# Shaping an antibody against a Clostridial nitrogen regulatory protein

A lysine on one of the target's helices reaches into the antibody's third light-chain loop, where it meets backbone atoms and an aspartate. An arginine, glutamines and acidic residues fill out the site. The target is a nitrogen regulatory protein from Clostridia, possibly just one domain of it.

Target: MKKLEIITRPEKLDIVKRILAKNEYSGMTVTAAMGCGHQKGVLKEFEQLNLDINLLPKIQIMTVVMDEDAEDIIQELQQQLSTGAVGDGKIFVSDVMDVIRIRTGERGEKTL

Starting Fv: VH: DVQLQESGPSLVKPSQTLSLTCSVTGDSVSRRSWSWIRKFPGNRLEYMGFVNKQGQSSYNPSLKSRISITRDTSKNQYYLDLNSVTTEDTATYYCANLKKTYWGQGTLVTVSA VL: DIVLTQSPATLSVTPGNSVSLSCRASQSIIRSLHWYQQKSHESPRLLIKYANLLQSGIPSRFSGSGSGTDFTLSINSVETEDFGMYFCQQGYDILDTFGGGTKLEIK

The predicted pose of the binder on its target:
Amino acid sequence: MKKLEIITRPEKLDIVKRILAKNEYSGMTVTAAMGCGHQKGVLKEFEQLNLDINLLPKIQIMTVVMDEDAEDIIQELQQQLSTGAVGDGKIFVSDVMDVIRIRTGERGEKTL
Amino acid sequence: DVQLQESGPSLVKPSQTLSLTCSVTGDSVSRRSWSWIRKFPGNRLEYMGFVNKQGQSSYNPSLKSRISITRDTSKNQYYLDLNSVTTEDTATYYCANLKKTYWGQGTLVTVSA
Amino acid sequence: DIVLTQSPATLSVTPGNSVSLSCRASQSIIRSLHWYQQKSHESPRLLIKYANLLQSGIPSRFSGSGSGTDFTLSINSVETEDFGMYFCQQGYDILDTFGGGTKLEIK
Repeated sequence: MKKLEIITRPEKLDIVKRILAKNEYSGMTVTAAMGCGHQKGVLKEFEQLNLDINLLPKIQIMTVVMDEDAEDIIQELQQQLSTGAVGDGKIFVSDVMDVIRIRTGERGEKTL
Repeated sequence: DVQLQESGPSLVKPSQTLSLTCSVTGDSVSRRSWSWIRKFPGNRLEYMGFVNKQGQSSYNPSLKSRISITRDTSKNQYYLDLNSVTTEDTATYYCANLKKTYWGQGTLVTVSA
Repeated sequence: DIVLTQSPATLSVTPGNSVSLSCRASQSIIRSLHWYQQKSHESPRLLIKYANLLQSGIPSRFSGSGSGTDFTLSINSVETEDFGMYFCQQGYDILDTFGGGTKLEIK
């Protein structure tokens, strides 16, 4: 199982939801966030520290998918979320050893 | 290697039900969504519908009153039933999974008296 | 329903010349547009995914462009093996749809 953590612009949420639904994944957690990266226009007082601290609104979507589906979903996300501009965000991919449904104690892939 | 093979009658009379089988080898019918697509004599393609991993089906609205797509996970097969056919249903029928780029070879079904 | 309109319906070309095939969507599908080739008596063959991603084993003379509603398949220096049907397909909606096709034929 793979955990996908998708950091993208807030207006992209409906696109992510559509991609996951088409791939038969309805379980997701959405977190409002503020993020920064390689962006221009830093505050003067932080220029001495060589930091880019301008935070912009982002969303973080977390979902867990089957290994066999992960690459297809990642490709679709990359293609449909990309604008080619700085600030498009990132997808973090990690292995998930186990998932436990709190209500039932069920474990593994059947909980997805 | 994954293979999809259509089977069923090549000739069906008007008003009857067209029934096709797709046999899947090298993959499990229960693990993916599986589709039926047809090509008309004028070379137009039509996406007919799919059955998903939970065995639930979705259909092209133009066919919704006449179409059924089902599966049998124990036989590793999925099926197309198209009711009340007319000569306009004459086409080459394909089983497919577009995400994995799996296509059957296609089977021509002619609807005529 | 997302309707895909392909033009022209038929395109006659002398081998060695370049051509462009058009696909227009009735609503934005972002880059969820795929191009297929189908030769006589064969199953469709995927050429390009997501508007511009050339698939493995497809000659580099094929390319795709566009996003939103307007998409183009280009064939640079058409070869005799390229004649046949070309379809666009959207994967944006729950139900996929195909365009009406463009027939590429020898002039």

All structures and outcomes here come from computer predictions, and none is measured. Each step is compared with the reference, the best design so far. Antibody residues carry VH or VL and are numbered sequentially along each chain; unprefixed residues belong to the target.

## Step 1: VL Ile94 to Gln

This CDR-L3 isoleucine rests against Lys22. How does a polar replacement fare?

Prediction: The mutation is tolerated, leaving the reference unchanged. Glutamine also lies against Lys22, suggesting that a hydrophobic side chain is unnecessary here, although VL Tyr92 loses its hydrogen bond to Arg18.

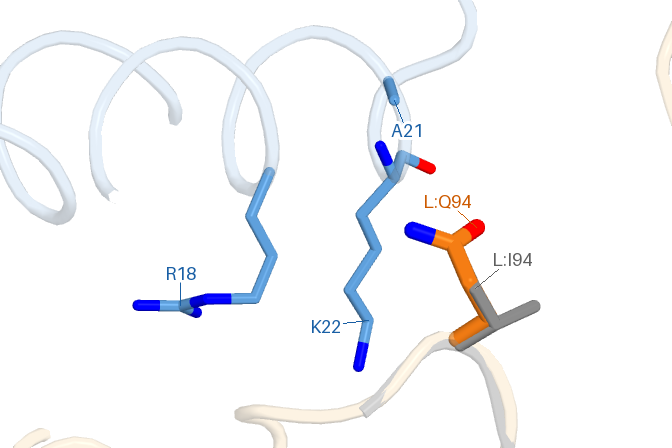
VL Ile94 to Gln beside Arg18, Ala21 and Lys22, with the old side chain gray, the new one orange and target residues blue. Each close-up shows one of several predicted models, with close polar atoms joined by dashes; the description keeps to bonds found in a majority of the models.

## Step 2: VH Gln54 to Arg; VL Ser32 to His, Tyr92 to Phe, Asp93 to Ser

VH Gln54 grazes Glu24, and VL Ser32 grazes Glu76 and Gln80. VL Tyr92 leans on and hydrogen-bonds to Arg18, while the VL Asp93 backbone bonds to Lys22. What happens when all four change?

Prediction: The combination is severely damaging. No reliable complex emerges, so no contacts are available to explain why.

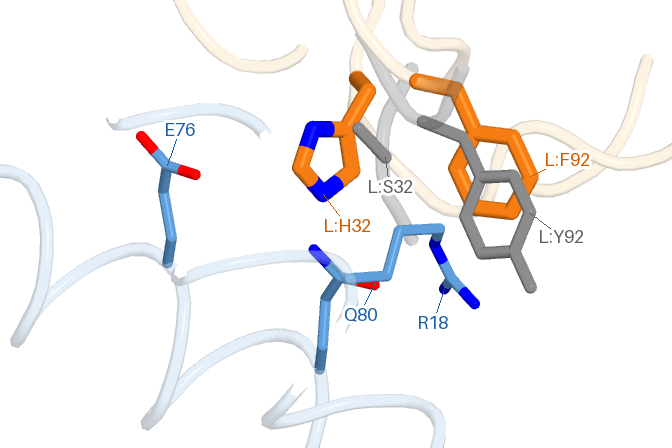
VL Tyr92 to Phe and VL Ser32 to His, with Arg18, Glu76 and Gln80.

## Step 3: VH Asn52 to Tyr; VL Tyr50 to Ile, Asp96 to Asn

VH Asn52 contacts Glu24, VL Tyr50 covers Gln75, Glu76 and Gln79, and VL Asp96 forms a salt bridge with Lys22. How does the interface respond?

Prediction: Severe damage is expected, and the antibody's placement becomes uncertain. Neutralizing the partner of Lys22 or removing the ring could contribute, but the effects cannot be separated.

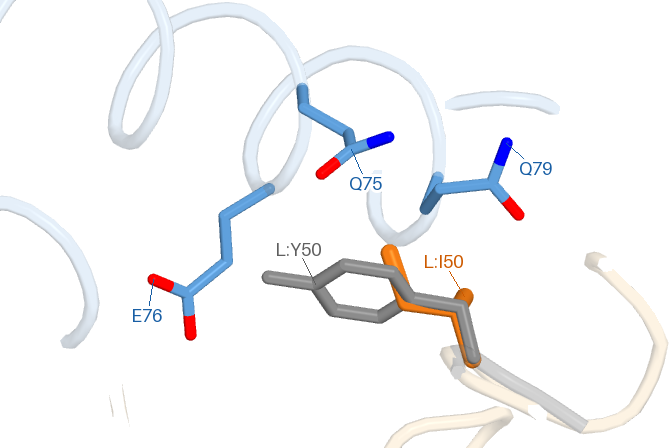
VL Tyr50 to Ile, overlaid on the earlier pose beside Gln75, Glu76 and Gln79.

## Step 4: VL Tyr92 to Phe

The tyrosine both lies against Arg18 and hydrogen-bonds to it. What is its hydroxyl worth?

Prediction: Removing it is tolerated, and the reference stays. The ring still meets Arg18, while salt bridges appear from VH Arg31 to Glu109 and VH Lys99 to Glu76. The hydroxyl seems dispensable.

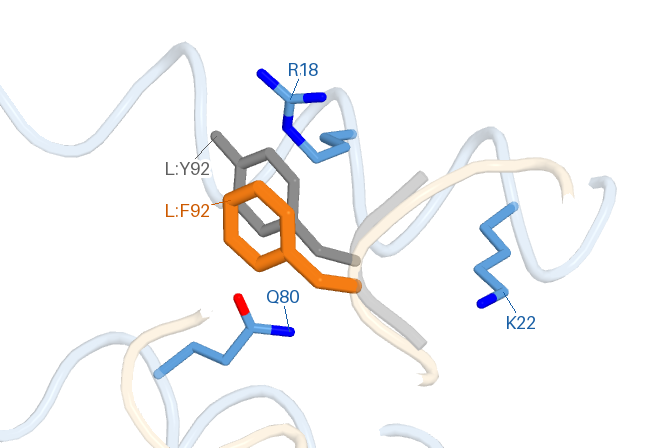
VL Tyr92 to Phe, with Arg18, Lys22 and Gln80.

## Step 5: VL Arg31 to His, Tyr92 to Phe, Asp93 to Ser, Ile94 to Gln

VL Arg31 only brushes Gln79, while the other three engage Arg18 and Lys22. What follows from changing CDR-L1 and CDR-L3 together?

Prediction: The set is damaging. The histidine bonds to the Gln79 backbone, and CDR-L3 still holds Arg18 and Lys22. VH gains salt bridges through its Arg31 and Arg32 but loses the links from VH Asn52 to Glu24, VH Lys53 to Asp69 and VH Lys99 to Asn23. That rearrangement may be the cost.

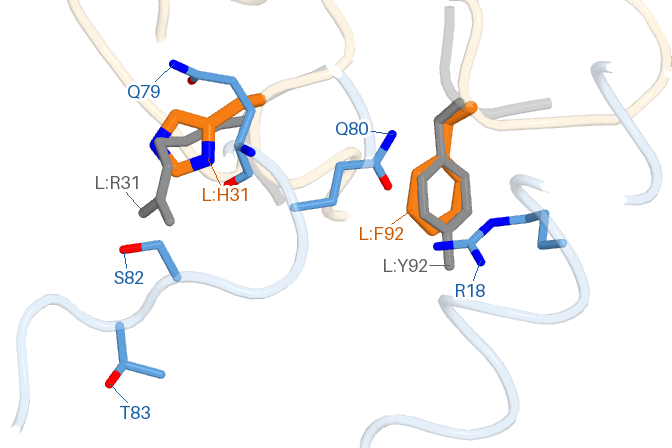
VL Tyr92 to Phe and VL Arg31 to His, with Arg18, Gln79 and Gln80.

## Step 6: VH Lys100 to Trp; VL Ile30 to Glu, Leu53 to Glu

VH Lys100 pairs with Asp72, VL Ile30 nestles against Ile15 and Gln80, and VL Leu53 touches Gln79. How do a large ring and two acids fit?

Prediction: They are heavily damaging, yielding no dependable complex. Plausibly, trading a salt bridge and nonpolar contacts for added negative charge suits this acid-rich site poorly.

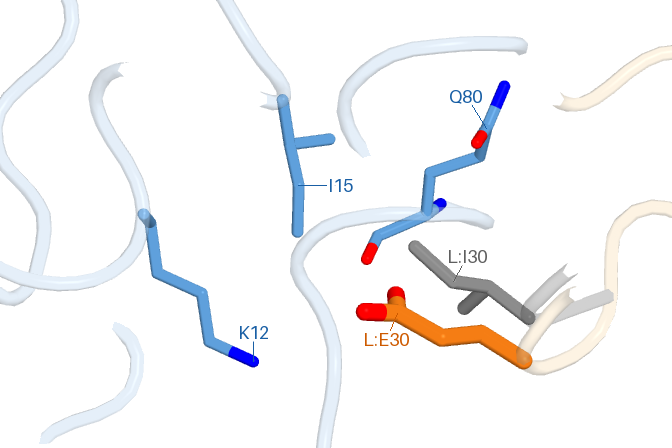
VL Ile30 to Glu, overlaid on the earlier pose beside Lys12, Ile15 and Gln80.

## Step 7: VH Ser33 to Asn, Lys53 to Gln, Lys99 to Asp; VL Ile30 to Gln

VH Ser33 hydrogen-bonds to Glu24, VH Lys53 engages Glu24 and Asp69, and VH Lys99 bonds to Asn23. VL Ile30 meets Ile15 and Gln80. What does this polar set do?

Prediction: It is severely damaging, with no credible binding geometry. Lost positive charge near the target's acids is one possible cause, and the lost isoleucine another.

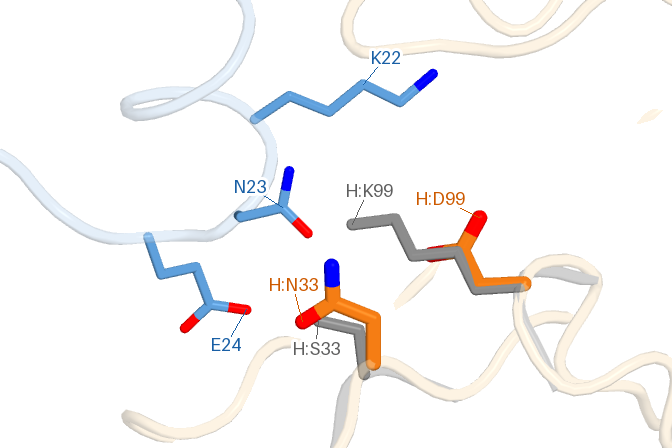
VH Lys99 to Asp and VH Ser33 to Asn, overlaid on the earlier pose beside Lys22, Asn23 and Glu24.

## Step 8: VH Gln54 to Arg; VL Arg31 to His, Ser32 to Asn, Ile94 to Gln

The first three only skim the target, at Glu24, Gln79, and Glu76 and Gln80 respectively; VL Ile94 rests against Lys22. What do the replacements bring?

Prediction: Together they are advantageous and become the reference. VH Arg54 bonds to the Leu112 backbone and VL His31 to the Gln79 backbone. VL Asn32 bonds to Glu76, the backbones of both new CDR-L1 residues bond to Gln80, and VL Gln94 stays against Lys22. Turning marginal contacts into hydrogen bonds probably helps, though no single mutation can claim the gain.

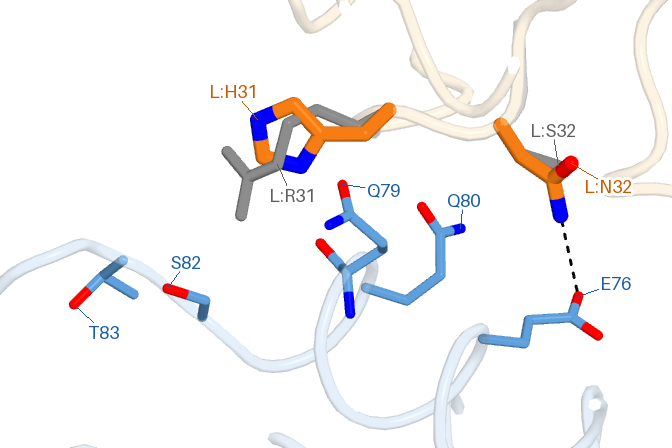
VL Arg31 to His and VL Ser32 to Asn, with Glu76, Gln79 and Gln80.

## Step 9: VH Lys99 to Thr

This CDR-H3 lysine now bonds to Asn23 and lies against Asp72. What does a short, neutral side chain do here?

Prediction: The mutation is damaging. Threonine scarcely reaches Lys22 and Asn23. Despite some new VH contacts, VH Asn52 leaves Glu24, VH Lys53 loses Asp69, and VL His31 loses its bond to Gln80. The lysine may help position this particular design.

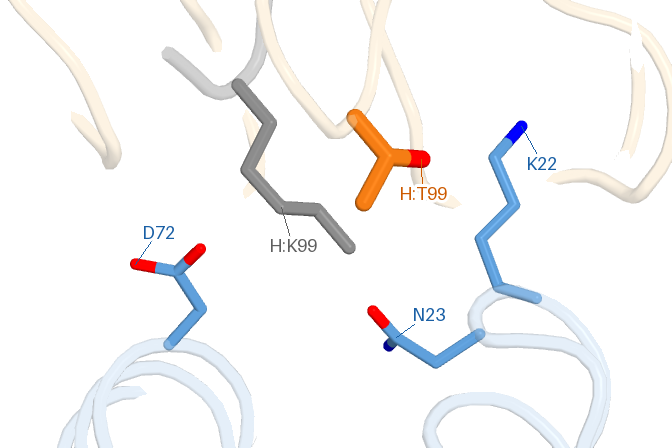
VH Lys99 to Thr, with Lys22, Asn23 and Asp72.

## Step 10: VL Tyr92 to Asp

The tyrosine still provides a ring and a hydrogen bond for Arg18. How does an opposite charge compare?

Prediction: Aspartate is damaging. It forms a salt bridge with Arg18 and bonds to Gln80, but VL Asn32 loses its bond to Glu76. An aromatic face may serve the flat guanidinium group better than a charge that is costly to strip of water.

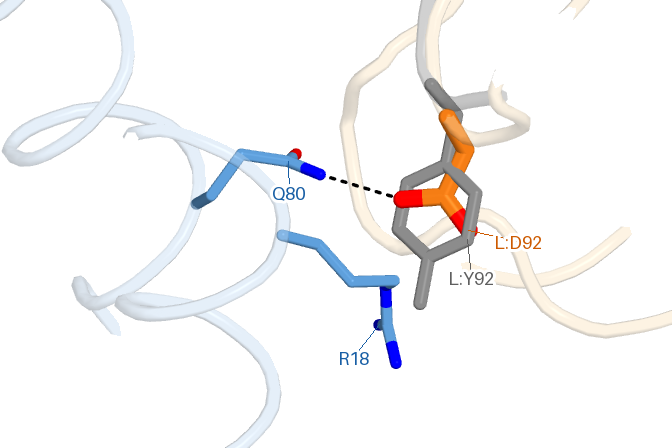
VL Tyr92 to Asp, with Arg18 and Gln80.

## Step 11: VL Tyr50 to Phe

This CDR-L2 ring spans Gln75, Glu76 and Gln79. Does its hydroxyl matter?

Prediction: The change is tolerated and does not displace the reference. Phenylalanine covers the same residues, so the ring apparently does the work.

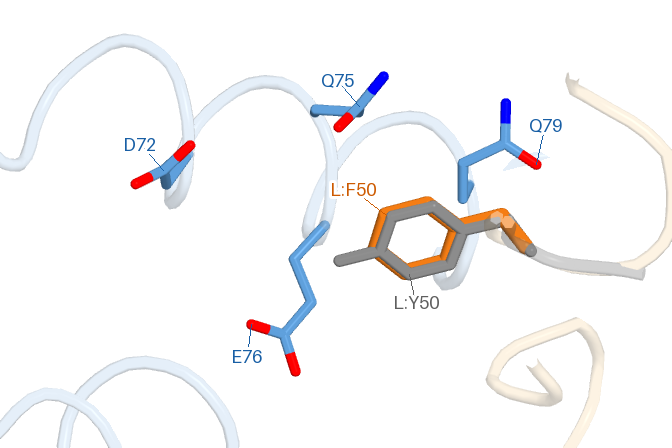
VL Tyr50 to Phe, with Gln75, Glu76 and Gln79.

## Step 12: VH Lys100 to Arg; VL Ile30 to Leu, Tyr50 to Leu, Tyr92 to Ser

VH Lys100 pairs with Asp72, and VL Ile30 touches Ile15 and Gln80. VL Tyr50 covers Gln75, Glu76 and Gln79, and VL Tyr92 engages Arg18. What is their joint effect?

Prediction: Heavy damage results. VH Arg100 turns to Glu68 and Asp69, VL Leu30 loses Gln80, VL Leu50 loses Gln75, and VL Ser92 leaves Arg18. Other contacts shift too. Reduced packing across VL is a likely contributor.

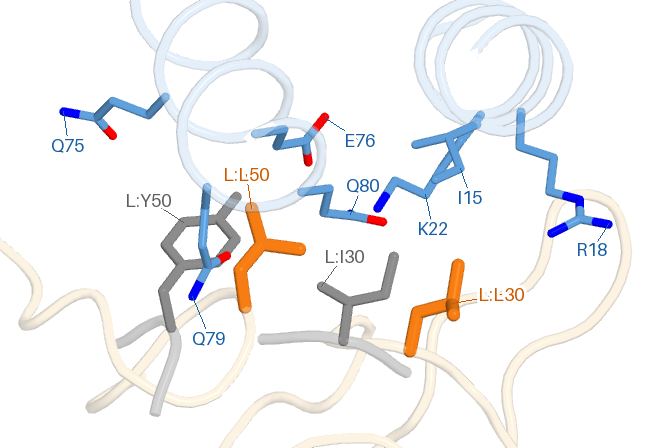
VL Tyr50 to Leu and VL Ile30 to Leu, with Ile15, Gln75, Glu76, Gln79 and Gln80.

## Step 13: VH Lys100 to Leu; VL Tyr50 to Asp, Leu53 to Glu, Gln94 to Trp

VH Lys100 bridges to Asp72, VL Tyr50 and VL Leu53 face the helix bearing Gln75 and Gln79, the latter only lightly, and VL Gln94 meets Lys22. How does this set fare?

Prediction: It is severely damaging, and no trustworthy complex forms. The new acids would sit near Asp72 and Glu76 just as a positive charge disappears, so repulsion is plausible.

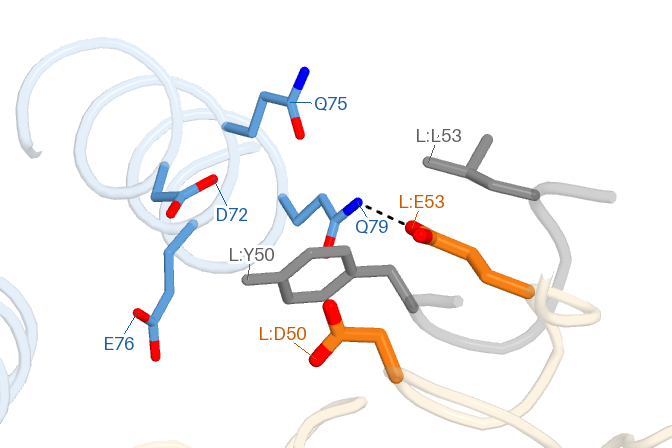
VL Tyr50 to Asp and VL Leu53 to Glu, with Asp72, Gln75, Glu76 and Gln79.

## Step 14: VL Tyr92 to Phe

The tyrosine lies against Arg18 and hydrogen-bonds to it. What does the mutation from step 4 do in the present reference?

Prediction: Here it is advantageous, and it is carried forward. Only the ring contact with Arg18 remains. The contacts do not explain the gain, but the contrast with step 4 suggests that surrounding residues matter.

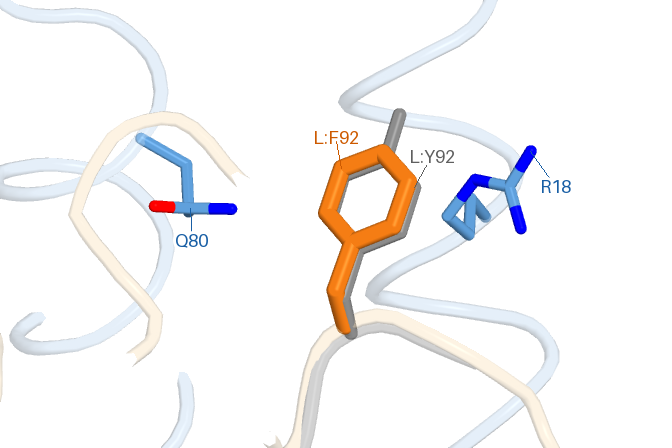
VL Tyr92 to Phe, with Arg18 and Gln80.

## Step 15: VH Ser33 to Arg; VL Asn52 to Ser, Asp93 to Ser

VH Ser33 now just grazes Glu24, and VL Asn52 makes no lasting contact. VL Asp93 pairs with Arg18 and bonds to Lys22 through its backbone. Where does the balance fall?

Prediction: The trio is advantageous and becomes the reference. VH Arg33 forms a salt bridge with Glu24 and bonds to the Lys22 backbone, despite that residue's like charge. VL Ser93 keeps the backbone bond but not the salt bridge, and VL Ser52 stays clear. VH Lys53 and VH Arg54 each give up an interaction with Glu24, and VL His31 packs less against Gln79. The new arginine may drive the gain, but it is not tested alone.

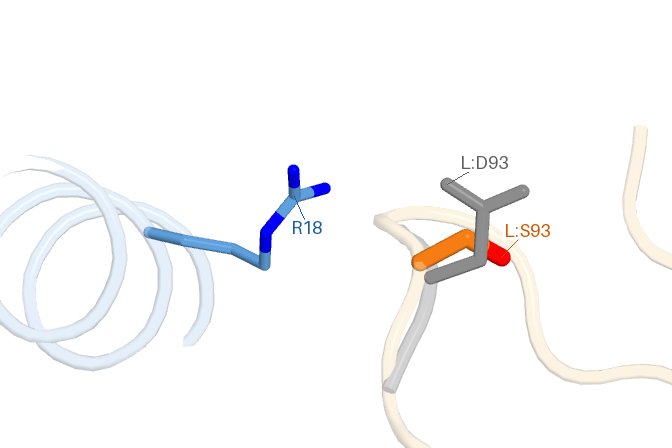
VL Asp93 to Ser, with Arg18.

## Step 16: VL Ile30 to Leu

The isoleucine sits against Ile15 and Gln80. How does its isomer compare?

Prediction: Leucine is severely damaging. It touches the same residues, yet the backbones of VL Ile29 and VL Asn32 lose their bonds to Gln80. Isoleucine's branching close to the backbone may hold CDR-L1 in the shape those bonds require.

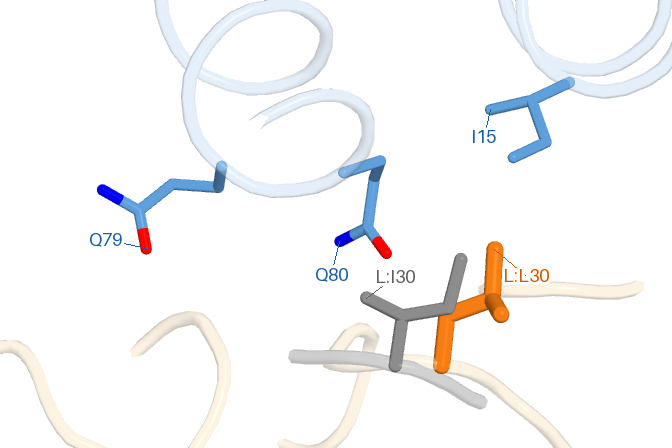
VL Ile30 to Leu, with Ile15, Gln79 and Gln80.

## Step 17: VH Lys99 to Thr; VL His31 to Arg, Asn32 to Ala, Ser93 to Ala

VH Lys99 now contacts Asp72 and pairs with Glu76. VL His31 bonds to Gln79 and Gln80, VL Asn32 to Glu76 and Gln80, and VL Ser93 to Lys22. What do these side chains contribute?

Prediction: Replacing them is tolerated, and the reference stands. The links to Glu76 go, but VH Thr99 touches Asp72, VL Arg31 bonds to Gln79, and the backbone bonds to Gln80 and Lys22 persist. Those bonds may matter more than the side chains, and the threonine's cost in step 9 appears to depend on context.

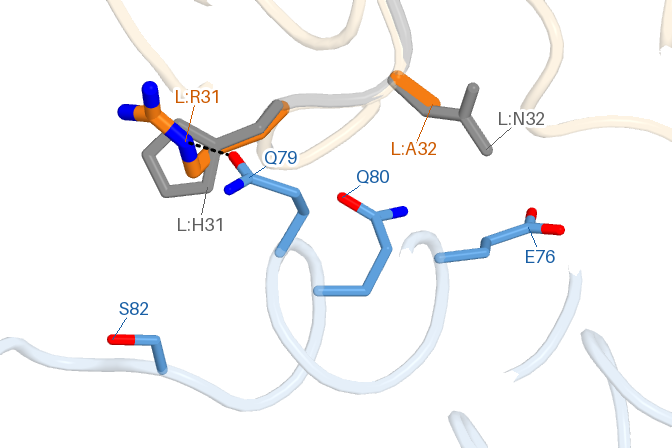
VL His31 to Arg and VL Asn32 to Ala, with Glu76, Gln79 and Gln80.

## Step 18: VH Ser30 to Glu; VL Asn32 to Ala, Gln94 to Ile

VH Ser30 has no stable partner, VL Asn32 engages Glu76 and Gln80, and VL Gln94 lies against Lys22. What comes of these swaps?

Prediction: They make no appreciable difference and are not kept. The glutamate stays off the target and the isoleucine only brushes Lys22. Alanine preserves the backbone bond to Gln80, again suggesting that this is the important link.

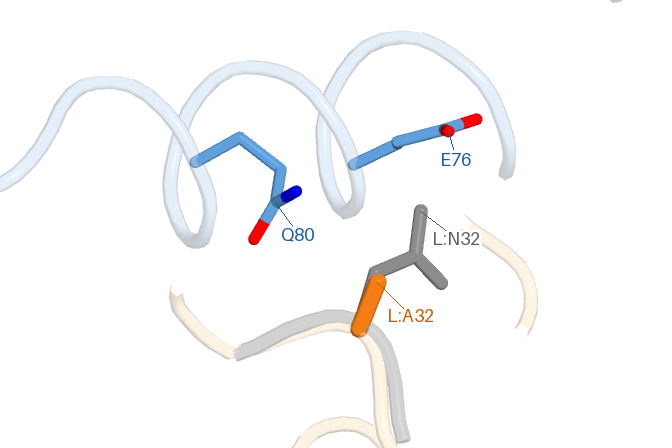
VL Asn32 to Ala, with Glu76 and Gln80.

## The resulting design

The best design comes from step 15. It carries VH Ser33 to Arg and Gln54 to Arg, plus VL Arg31 to His, Ser32 to Asn, Asn52 to Ser, Tyr92 to Phe, Asp93 to Ser and Ile94 to Gln. It is predicted to be far better than the start, with a confidently modelled interface.

Final Fv: VH: DVQLQESGPSLVKPSQTLSLTCSVTGDSVSRRRWSWIRKFPGNRLEYMGFVNKRGQSSYNPSLKSRISITRDTSKNQYYLDLNSVTTEDTATYYCANLKKTYWGQGTLVTVSA VL: DIVLTQSPATLSVTPGNSVSLSCRASQSIIHNLHWYQQKSHESPRLLIKYASLLQSGIPSRFSGSGSGTDFTLSINSVETEDFGMYFCQQGFSQLDTFGGGTKLEIK

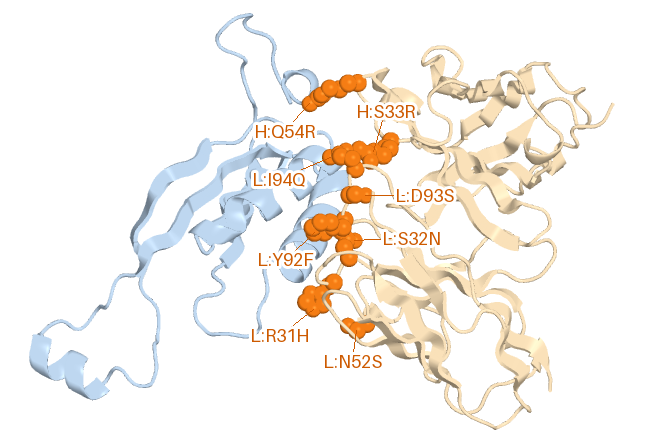
The final complex, with the target pale blue, the antibody pale orange and side chains that differ from the start as orange spheres.

## What this target wants

The predictions favor basic VH residues facing the target's acids: VH Arg33 at Glu24, VH Lys53 at Asp69, VH Lys100 at Asp72, and VH Arg31 at Glu68 and Glu109, though none is tested alone. Lys22 sits in CDR-L3, held by VL Asp96 and the backbones of VL residues 91 and 93.

They also favor isoleucine at VL position 30, alongside CDR-L1 backbone bonds to Gln80, and aromatic rings at VL positions 50 and 92, neither needing a hydroxyl. VL positions 31, 93 and 94 allow some variety, and VL position 32 accepts asparagine or alanine.

The clearest changes to avoid are leucine at VL position 30 and aspartate at VL position 92, with threonine at VH position 99 risky in some backgrounds. On the weaker evidence of combined mutations, the predictions also disfavor acids in CDR-L2 and replacement of VH Lys100.